# Replacements in a minibinder against a DUF1858 domain-containing protein

Target, DUF1858 domain-containing protein: MKIQKTMTIGEIVRTYPQSPEILMRFGMGCVGCPSAQAETLEEAAMVHGINLEDLLQELNKAVE

Starting binder: SNAGVRAFEELFGAEIKELRIEGDNIYVEMDTGELYIFSYDVERVKEMAEEEIEFYKKRQALRGEPVDEKEIEFLKRFFKIAVEIARELNQ

Predicted starting complex, target first:
């Protein structure tokens, strides 16, 4: 998988142009603000109440 | 250059490489490679400010780290500038 749970939101959005829309659809209100960019995907899922496995699946489906 | 754009560059100590609107969002790419994204809708940016402060607090609790009031003030400053940029782009 190209996108892994240990990557930060900042890394993901800089690397994969499709990712901001997907992250926002899963309930992240701000994916490009300073606070959000420092979160790992795993932390973001916990903080925002998102199912990590579903989010990983959708992100990797979009970028592969 | 607009006052919001200059304030944004001052906040981060870097220059904006590209400022664009894509879909419902403003994308601010810095010359450092950092990418900042916020809503084109001014009222939504204001809502994002409140939400992000609460998420910051939740992340600090998750990490077992204290809330730093300087970080909250930084976030408030960021979103004040983001509101200004959004207003300038909506005129």
């Amino acid at each position: 998988m190209k996108i892994q749970k240990t990557m930060t939101i900042g890394e993901i959005v800089r690397t994969y142009p499709q990712s901001p829309e997907i992250l926002m659809r899963f309930g992240m209100g701000c994916v490009g603000c300073p606070s959000a960019q420092a979160e790992t995907l795993e932390e973001a899922a916990m903080v925002h109440g998102i199912n990590l496995e579903d989010l990983l699946q959708e992100l990797n489906k979009a970028v592969e | 250059s607009n006052a919001g754009v200059r304030a944004f560059e001052e906040l981060f100590g870097a220059e904006i490489k590209e400022l664009r609107i894509e879909g419902d969002n403003i994308y601010v790419e810095m010359d450092t490679g950092e990418l900042y994204i916020f809503s084109y809708d001014v009222e939504r940016v204001k809502e994002m400010a409140e939400e992000e402060i609460e998420f910051y607090k939740k992340r600090q609790a998750l990490r077992g780290e204290p809330v730093d009031e300087k970080e909250i003030e930084f976030l408030k400053r960021f979103f004040k500038i983001a509101v200004e940029i959004a207003r300038e782009l909506n005129q």

Nothing was measured at the bench; all structures and effects on binding are a model's predictions.

## 1. Phe55→Met

Phe55, in the binder's second helix, rested against target Val47 and His48. The takeaway for Phe55→Met was that predicted binding held steady, and the starting design remained the current lead. Methionine reached the same residues, so one hydrophobic side chain apparently stood in for the other.

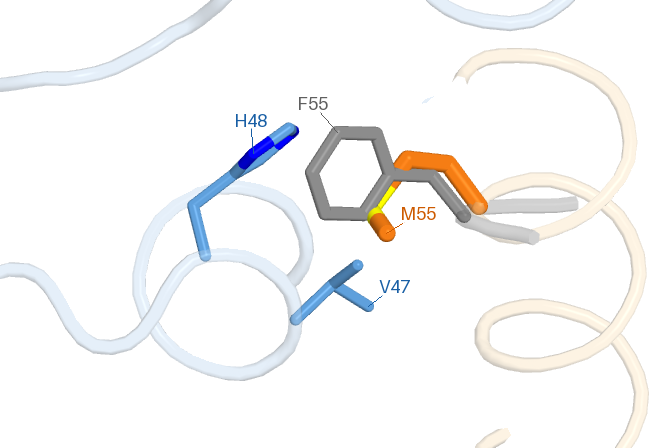
Phe55→Met beside target Val47 and His48, with the old side chain in gray, the new one in orange and target residues in blue. In every panel, a dashed line is a polar contact in that particular model; the text counts only contacts that most of the models share.

## 2. Tyr36→His + Ile37→Asn + Phe55→Ser + Arg59→Lys

On binder strand 3, Tyr36 touched target Gly32, Pro34 and Gln37, while Ile37 touched Pro20 and shared a backbone hydrogen bond with Gly32. In helix 2, Phe55 met target Val47 and His48, and Arg59 bonded to the Ser35 backbone and formed a salt bridge with Glu39. In predicted binding, these replacements made the variant inferior to the current lead.

His36 and Asn37 hydrogen-bonded to the target backbone, and Ser55 to Glu39, but Lys59 lacked arginine's polar links. Lost packing on the target's prolines may have contributed, though no single replacement could be blamed.

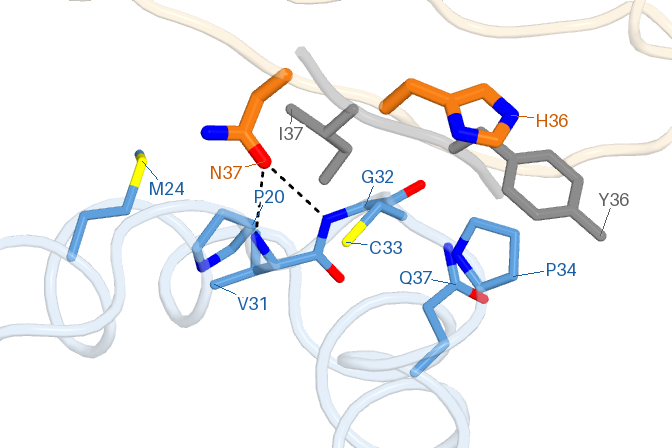
Ile37→Asn and Tyr36→His near target Pro20, Met24, Gly32, Pro34 and Gln37.

## 3. Arg59→Ala

This replacement shortened binder Arg59, the partner of target Ser35 and Glu39. With alanine included, the binder was expected to underperform the current lead. Ala59 only grazed target Glu39 and Val47, and binder Leu62 lost its packing on Glu43 and Met46. A methyl group was probably too small to make up for arginine's reach and bonding.

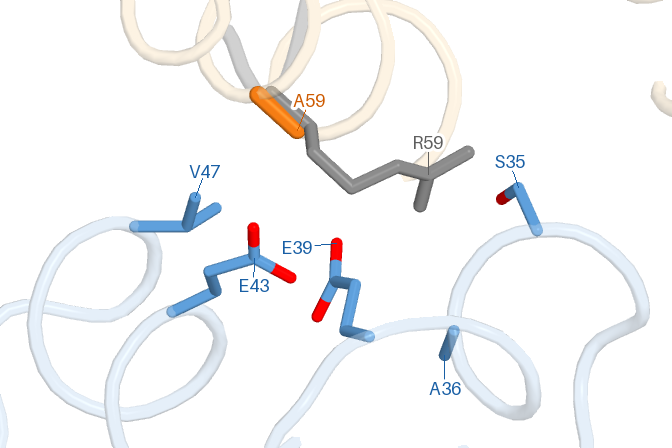
Arg59→Ala with target Ser35, Glu39, Glu43 and Val47.

## 4. Glu52→Gly

Glu52, in binder helix 2, lay against target loop residues Cys30 and Cys33. Set against the current lead, Glu52→Gly outperformed it in the predictions and was carried forward. Gly52 made no lasting target contact. The gain may have come from removing a sizeable charged group from a tight spot where it had no positive partner.

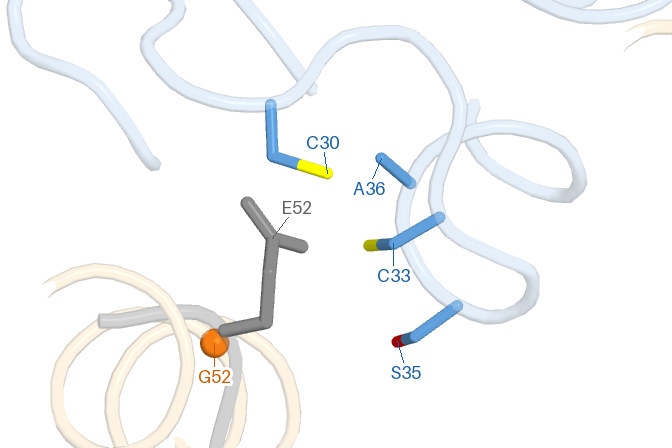
Glu52→Gly near target Cys30, Cys33, Ser35 and Ala36.

## 5. Ile37→Thr + Phe79→Tyr

Binder Ile37 contacted target Pro20 and Gly32, and Phe79, in helix 3, covered Cys30 and Cys33. Were this pair adopted, the model indicated, the target would be held more weakly, so it was dropped.

Thr37 bonded to the target's Gly32 backbone but left Pro20, and Tyr79 kept only Cys30. Both replacements added a hydroxyl and gave up nonpolar contact, so either could have been responsible.

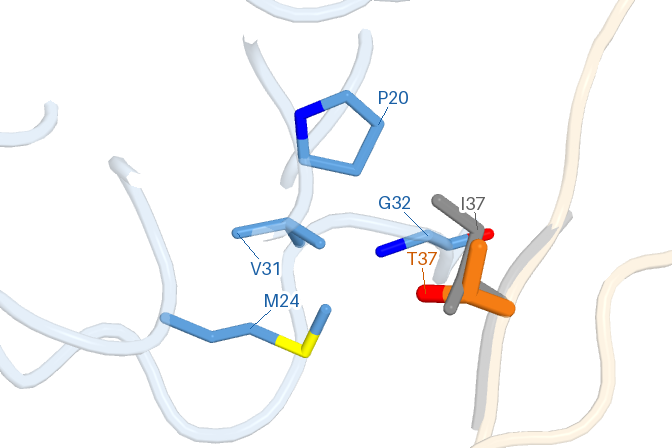
Ile37→Thr with target Pro20, Met24, Val31 and Gly32.

## 6. Arg59→Trp + Leu75→Asn

Binder Arg59 hydrogen-bonded to target Ser35 and leaned on Glu39, while Leu75, in helix 3, also touched Ser35. The computed upshot was essentially unchanged binding, and the current lead stayed.

Trp59 spread over target Ala38, Glu39, Glu43 and Val47 and bonded to Glu43, and Asn75 bonded to Ser35. Binder Arg63, however, lost its links to Ala38 and Glu43. Gains and losses plausibly cancelled.

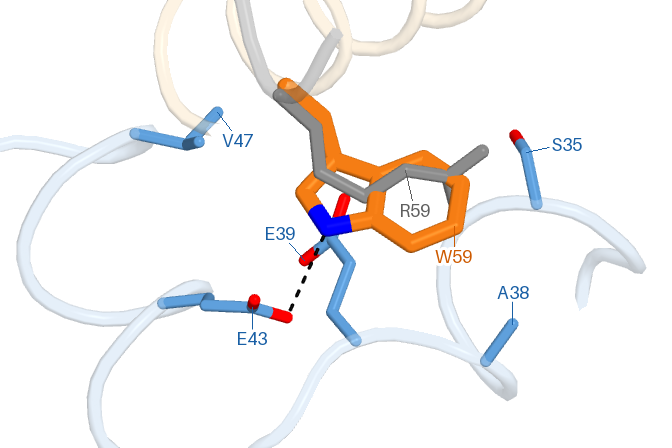
Arg59→Trp among target Ser35, Ala38, Glu39, Glu43 and Val47.

## 7. Leu62→Glu

Leu62, in binder helix 2, sat against target Glu43 and Met46. For binding the target, Leu62→Glu was modelled as poorer than the current lead. Glu62 retained only Met46, and some packing elsewhere disappeared, including binder Asn25 on target Met24. Repulsion between the new carboxylate and target Glu43 was a likely cause.

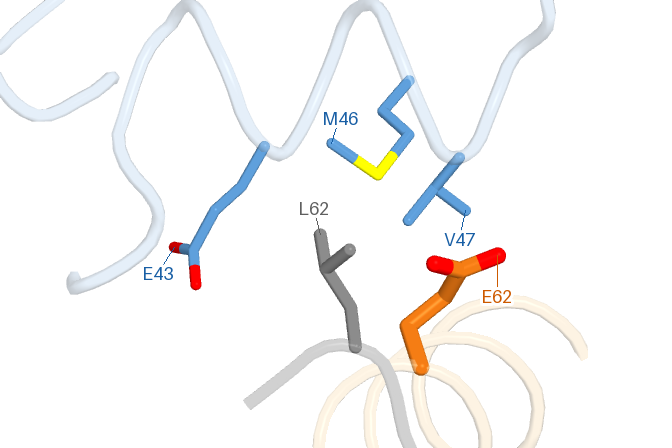
Leu62→Glu beside target Glu43, Met46 and Val47.

## 8. Glu34→Pro + Phe78→Tyr

Glu34, on binder strand 3, only brushed target Arg14 at this stage, and Phe78, in helix 3, lay over Cys33 and Pro34. With both replacements included, the binder was predicted to outbind the current lead, and it took over that role.

Pro34 and Tyr78 of the binder touched the same target residues as their predecessors, while binder Met48 loosened from Cys30. These contacts did not explain the gain.

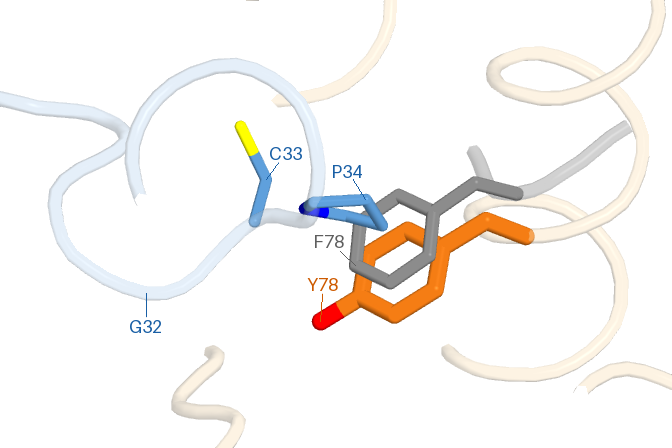
Phe78→Tyr with target Gly32, Cys33 and Pro34.

## 9. Ile37→His + Arg63→Met

Binder Ile37 nestled among target Val13, Pro20 and Gly32. Arg63, in helix 2, bonded to the target's Ala38 backbone and paired with the charge of Glu43. This set's predicted standing was far below the current lead.

The model could not place the binder reliably, leaving no new contacts to interpret. A polar ring in a hydrophobic site, removal of the salt bridge, or both might have been the cause.

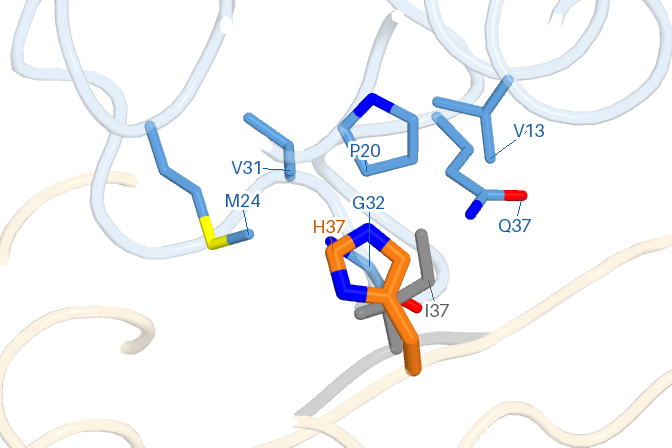
Ile37→His with target Val13, Pro20, Met24 and Gly32.

## 10. Met48→Gln + Arg59→Leu + Glu71→Phe + Ile85→Met

In binder helix 2, Met48 skimmed target Gly29 and Cys30, and Arg59 bonded to Ser35 and Glu39. Glu71 and Ile85, in helix 3, had no consistent target contact. With this set adopted, the target was expected to be held more tightly, and the variant became the current lead.

Gln48 hydrogen-bonded to the target's Gly29 backbone, Leu59 lay against Glu39 and Glu43, and Phe71 covered Pro34 and Ser35. Binder Met85 stayed out of contact, while Tyr78 gained a bond to the Gly32 backbone. The added packing and bonds may have outweighed arginine's lost interactions, but the credit could not be divided.

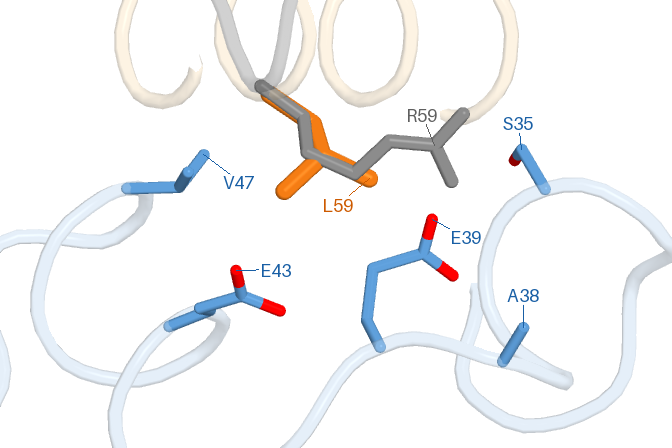
Arg59→Leu near target Ser35, Glu39, Glu43 and Val47.

## 11. Leu35→Gly

Leu35, on binder strand 3, pressed against target Val13 and Arg14 and bonded through its backbone to Gln37. The takeaway for Leu35→Gly was that predicted binding deteriorated sharply.

Gly35 kept only the backbone bond, and binder Tyr36 and Tyr78 lost their links to target Gln37 and Gly32, respectively. Glycine probably both removed a hydrophobic anchor and loosened the strand.

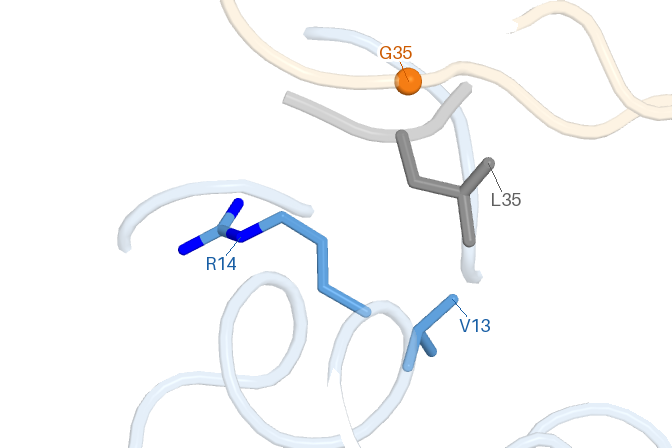
Leu35→Gly beside target Val13 and Arg14.

## 12. Phe55→Gly + Leu62→Ile

Binder Phe55 now touched target Ser35, Glu39, Val47 and His48, and Leu62 touched Glu43 and Met46. In modelled binding, the pair made the binder superior to the current lead, and both replacements were kept.

Gly55 hardly reached the target, Ile62 shifted onto Met46 and Val47, and binder Tyr78 lost its bond to Gly32. The contacts offered no clear explanation, though removing the ring may have let helix 2 settle more comfortably.

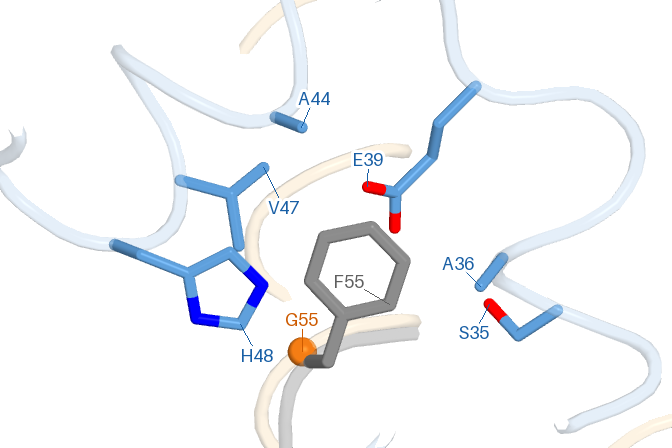
Phe55→Gly with target Ser35, Glu39, Val47 and His48.

## 13. Ile62→Leu

Binder Ile62, resting on target Met46 and Val47, was returned to leucine. With this replacement, the binder was predicted to track the current lead closely, so isoleucine stayed.

Leu62 met target Glu43 and Met46, and binder Tyr78 regained its Gly32 bond. Since either isomer served, the previous gain probably came from Phe55→Gly.

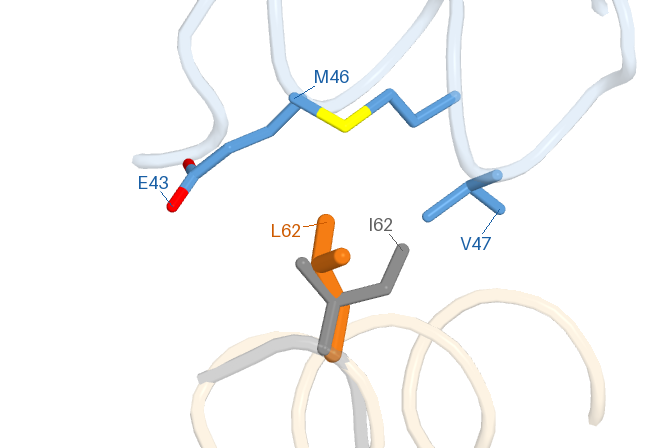
Ile62→Leu beside target Glu43, Met46 and Val47.

## 14. Tyr36→Gln + Arg63→Leu

Binder Tyr36 lay against target Pro34 and Gln37, and Arg63 held the Ala38 backbone and Glu43. Compared with the current lead, this set underperformed by a wide computed margin.

Gln36 bonded to target Gln37 but left Pro34, and Leu63 scarcely met Glu43. Binder Phe12 and Leu35 also lost packing on Pro34 and Val13, respectively. The missing ring and the missing charge were both plausible causes.

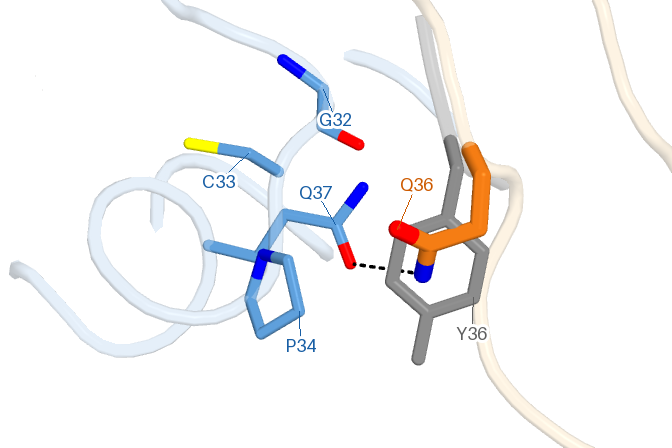
Tyr36→Gln near target Gly32, Cys33, Pro34 and Gln37.

## 15. Tyr27→Met

Tyr27, on binder strand 2, touched target Pro20. Were Tyr27→Met adopted, the target was predicted to be held about equally tightly, and the current lead was retained. Met27 made only glancing contact with Pro20, while binder Tyr78 bonded to Gly32. The ring at position 27 seemed to contribute little.

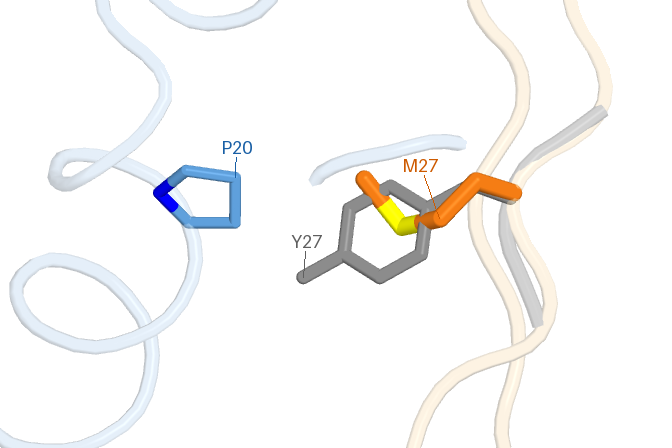
Tyr27→Met beside target Pro20.

## 16. Ile37→Leu

Binder Ile37 contacted target Val13 and Pro20 and paired its backbone with Gly32. The upshot for Ile37→Leu was steady predicted binding, with no change of lead.

Leu37 preserved those interactions and added target Val31, although binder Asn25 and Leu35 lost some packing. Unlike the polar residues tried here, leucine retained the aliphatic character that this site appeared to prefer.

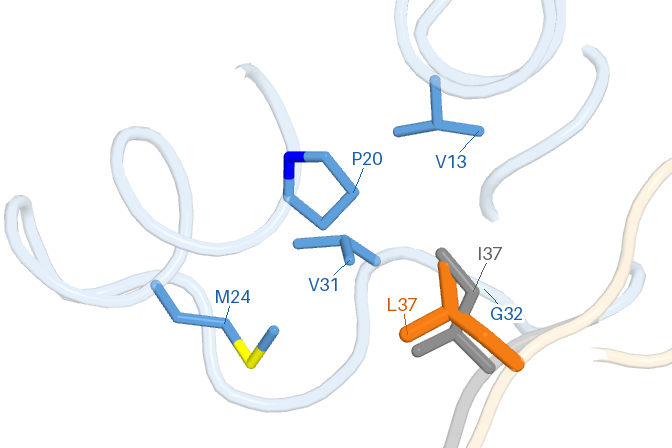
Ile37→Leu among target Val13, Pro20, Val31 and Gly32.

## 17. Leu59→Gln

Binder Leu59 lay across target Glu39, Glu43 and Val47. In computed binding, Leu59→Gln left the variant inferior to the current lead.

Gln59 hydrogen-bonded to target Glu39 and the Ser35 backbone but gave up Glu43 and Val47. These bonds, which compete with water, apparently did not repay the lost packing, and glutamine lacked arginine's charge to compensate.

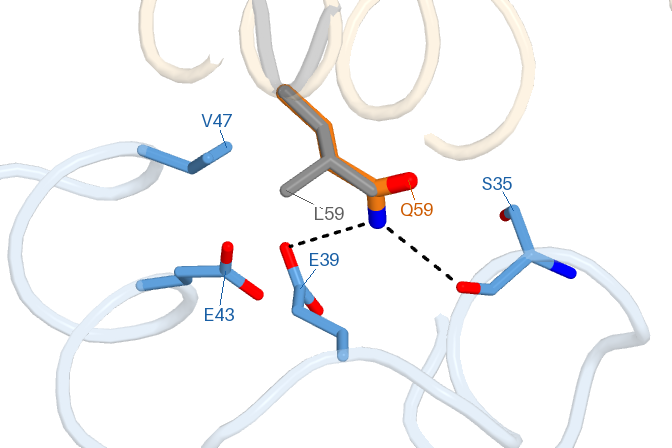
Leu59→Gln with target Ser35, Glu39, Glu43 and Val47.

## 18. Lys46→Leu + Gly52→His

In binder helix 2, Lys46 had no stable target contact, and Gly52 just brushed target Cys30 and Ser35. With both replacements included, the binder was expected to fall far short of the current lead.

Leu46 remained out of contact. His52 pressed on target Cys33 and bonded to Ser35, while binder Phe12 and Leu75 lost Pro34 and Ser35, respectively. Crowding at position 52 would fit the earlier benefit of glycine, although an effect of Leu46 could not be excluded.

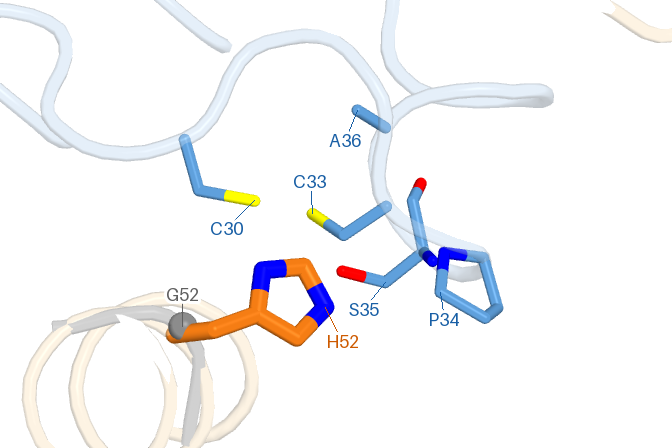
Gly52→His near target Cys30, Cys33, Pro34 and Ser35.

## The final design and what the predictions favored

Variant 12 was the overall best, with a confidently modelled interface and far better predicted binding than the start. It carried Glu34→Pro + Met48→Gln + Glu52→Gly + Phe55→Gly + Arg59→Leu + Leu62→Ile + Glu71→Phe + Phe78→Tyr + Ile85→Met.

Final binder: SNAGVRAFEELFGAEIKELRIEGDNIYVEMDTGPLYIFSYDVERVKEQAEEGIEGYKKLQAIRGEPVDEKFIEFLKRYFKIAVEMARELNQ

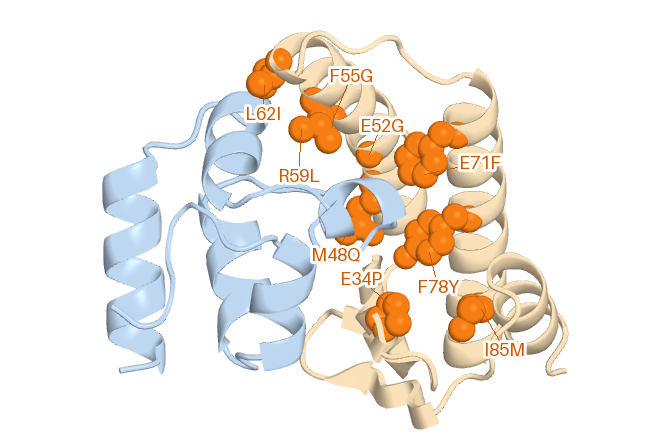
The final complex, with the target in pale blue, the binder in pale orange and side chains that differ from the start as orange spheres.

On binder strand 3, the predictions favored hydrophobic side chains alongside backbone bonds to the target. These were leucine at 35 against target Val13 and Arg14, isoleucine or leucine at 37 against Val13 and Pro20, and probably tyrosine at 36. Binder Phe12, Phe71, Phe74, Leu75, Tyr78 and Phe79 formed a largely aromatic cover over the target stretch from Cys30 to Ser35, although none was tested alone.

In binder helix 2, the predictions favored glycine at 52 and probably at 55, leucine over glutamine at 59, and leucine or isoleucine at 62. They also appeared to favor arginine at 63, paired with target Glu43.

The clearest things to avoid were glycine at binder position 35, alanine at 59 and a negative charge at 62. Polar replacements at 36 or 37, histidine at 52 and removal of Arg63 were disfavored too, though only tested in combinations. Overall, the predictions favored well-fitting nonpolar contact over extra hydrogen bonds gained at its expense.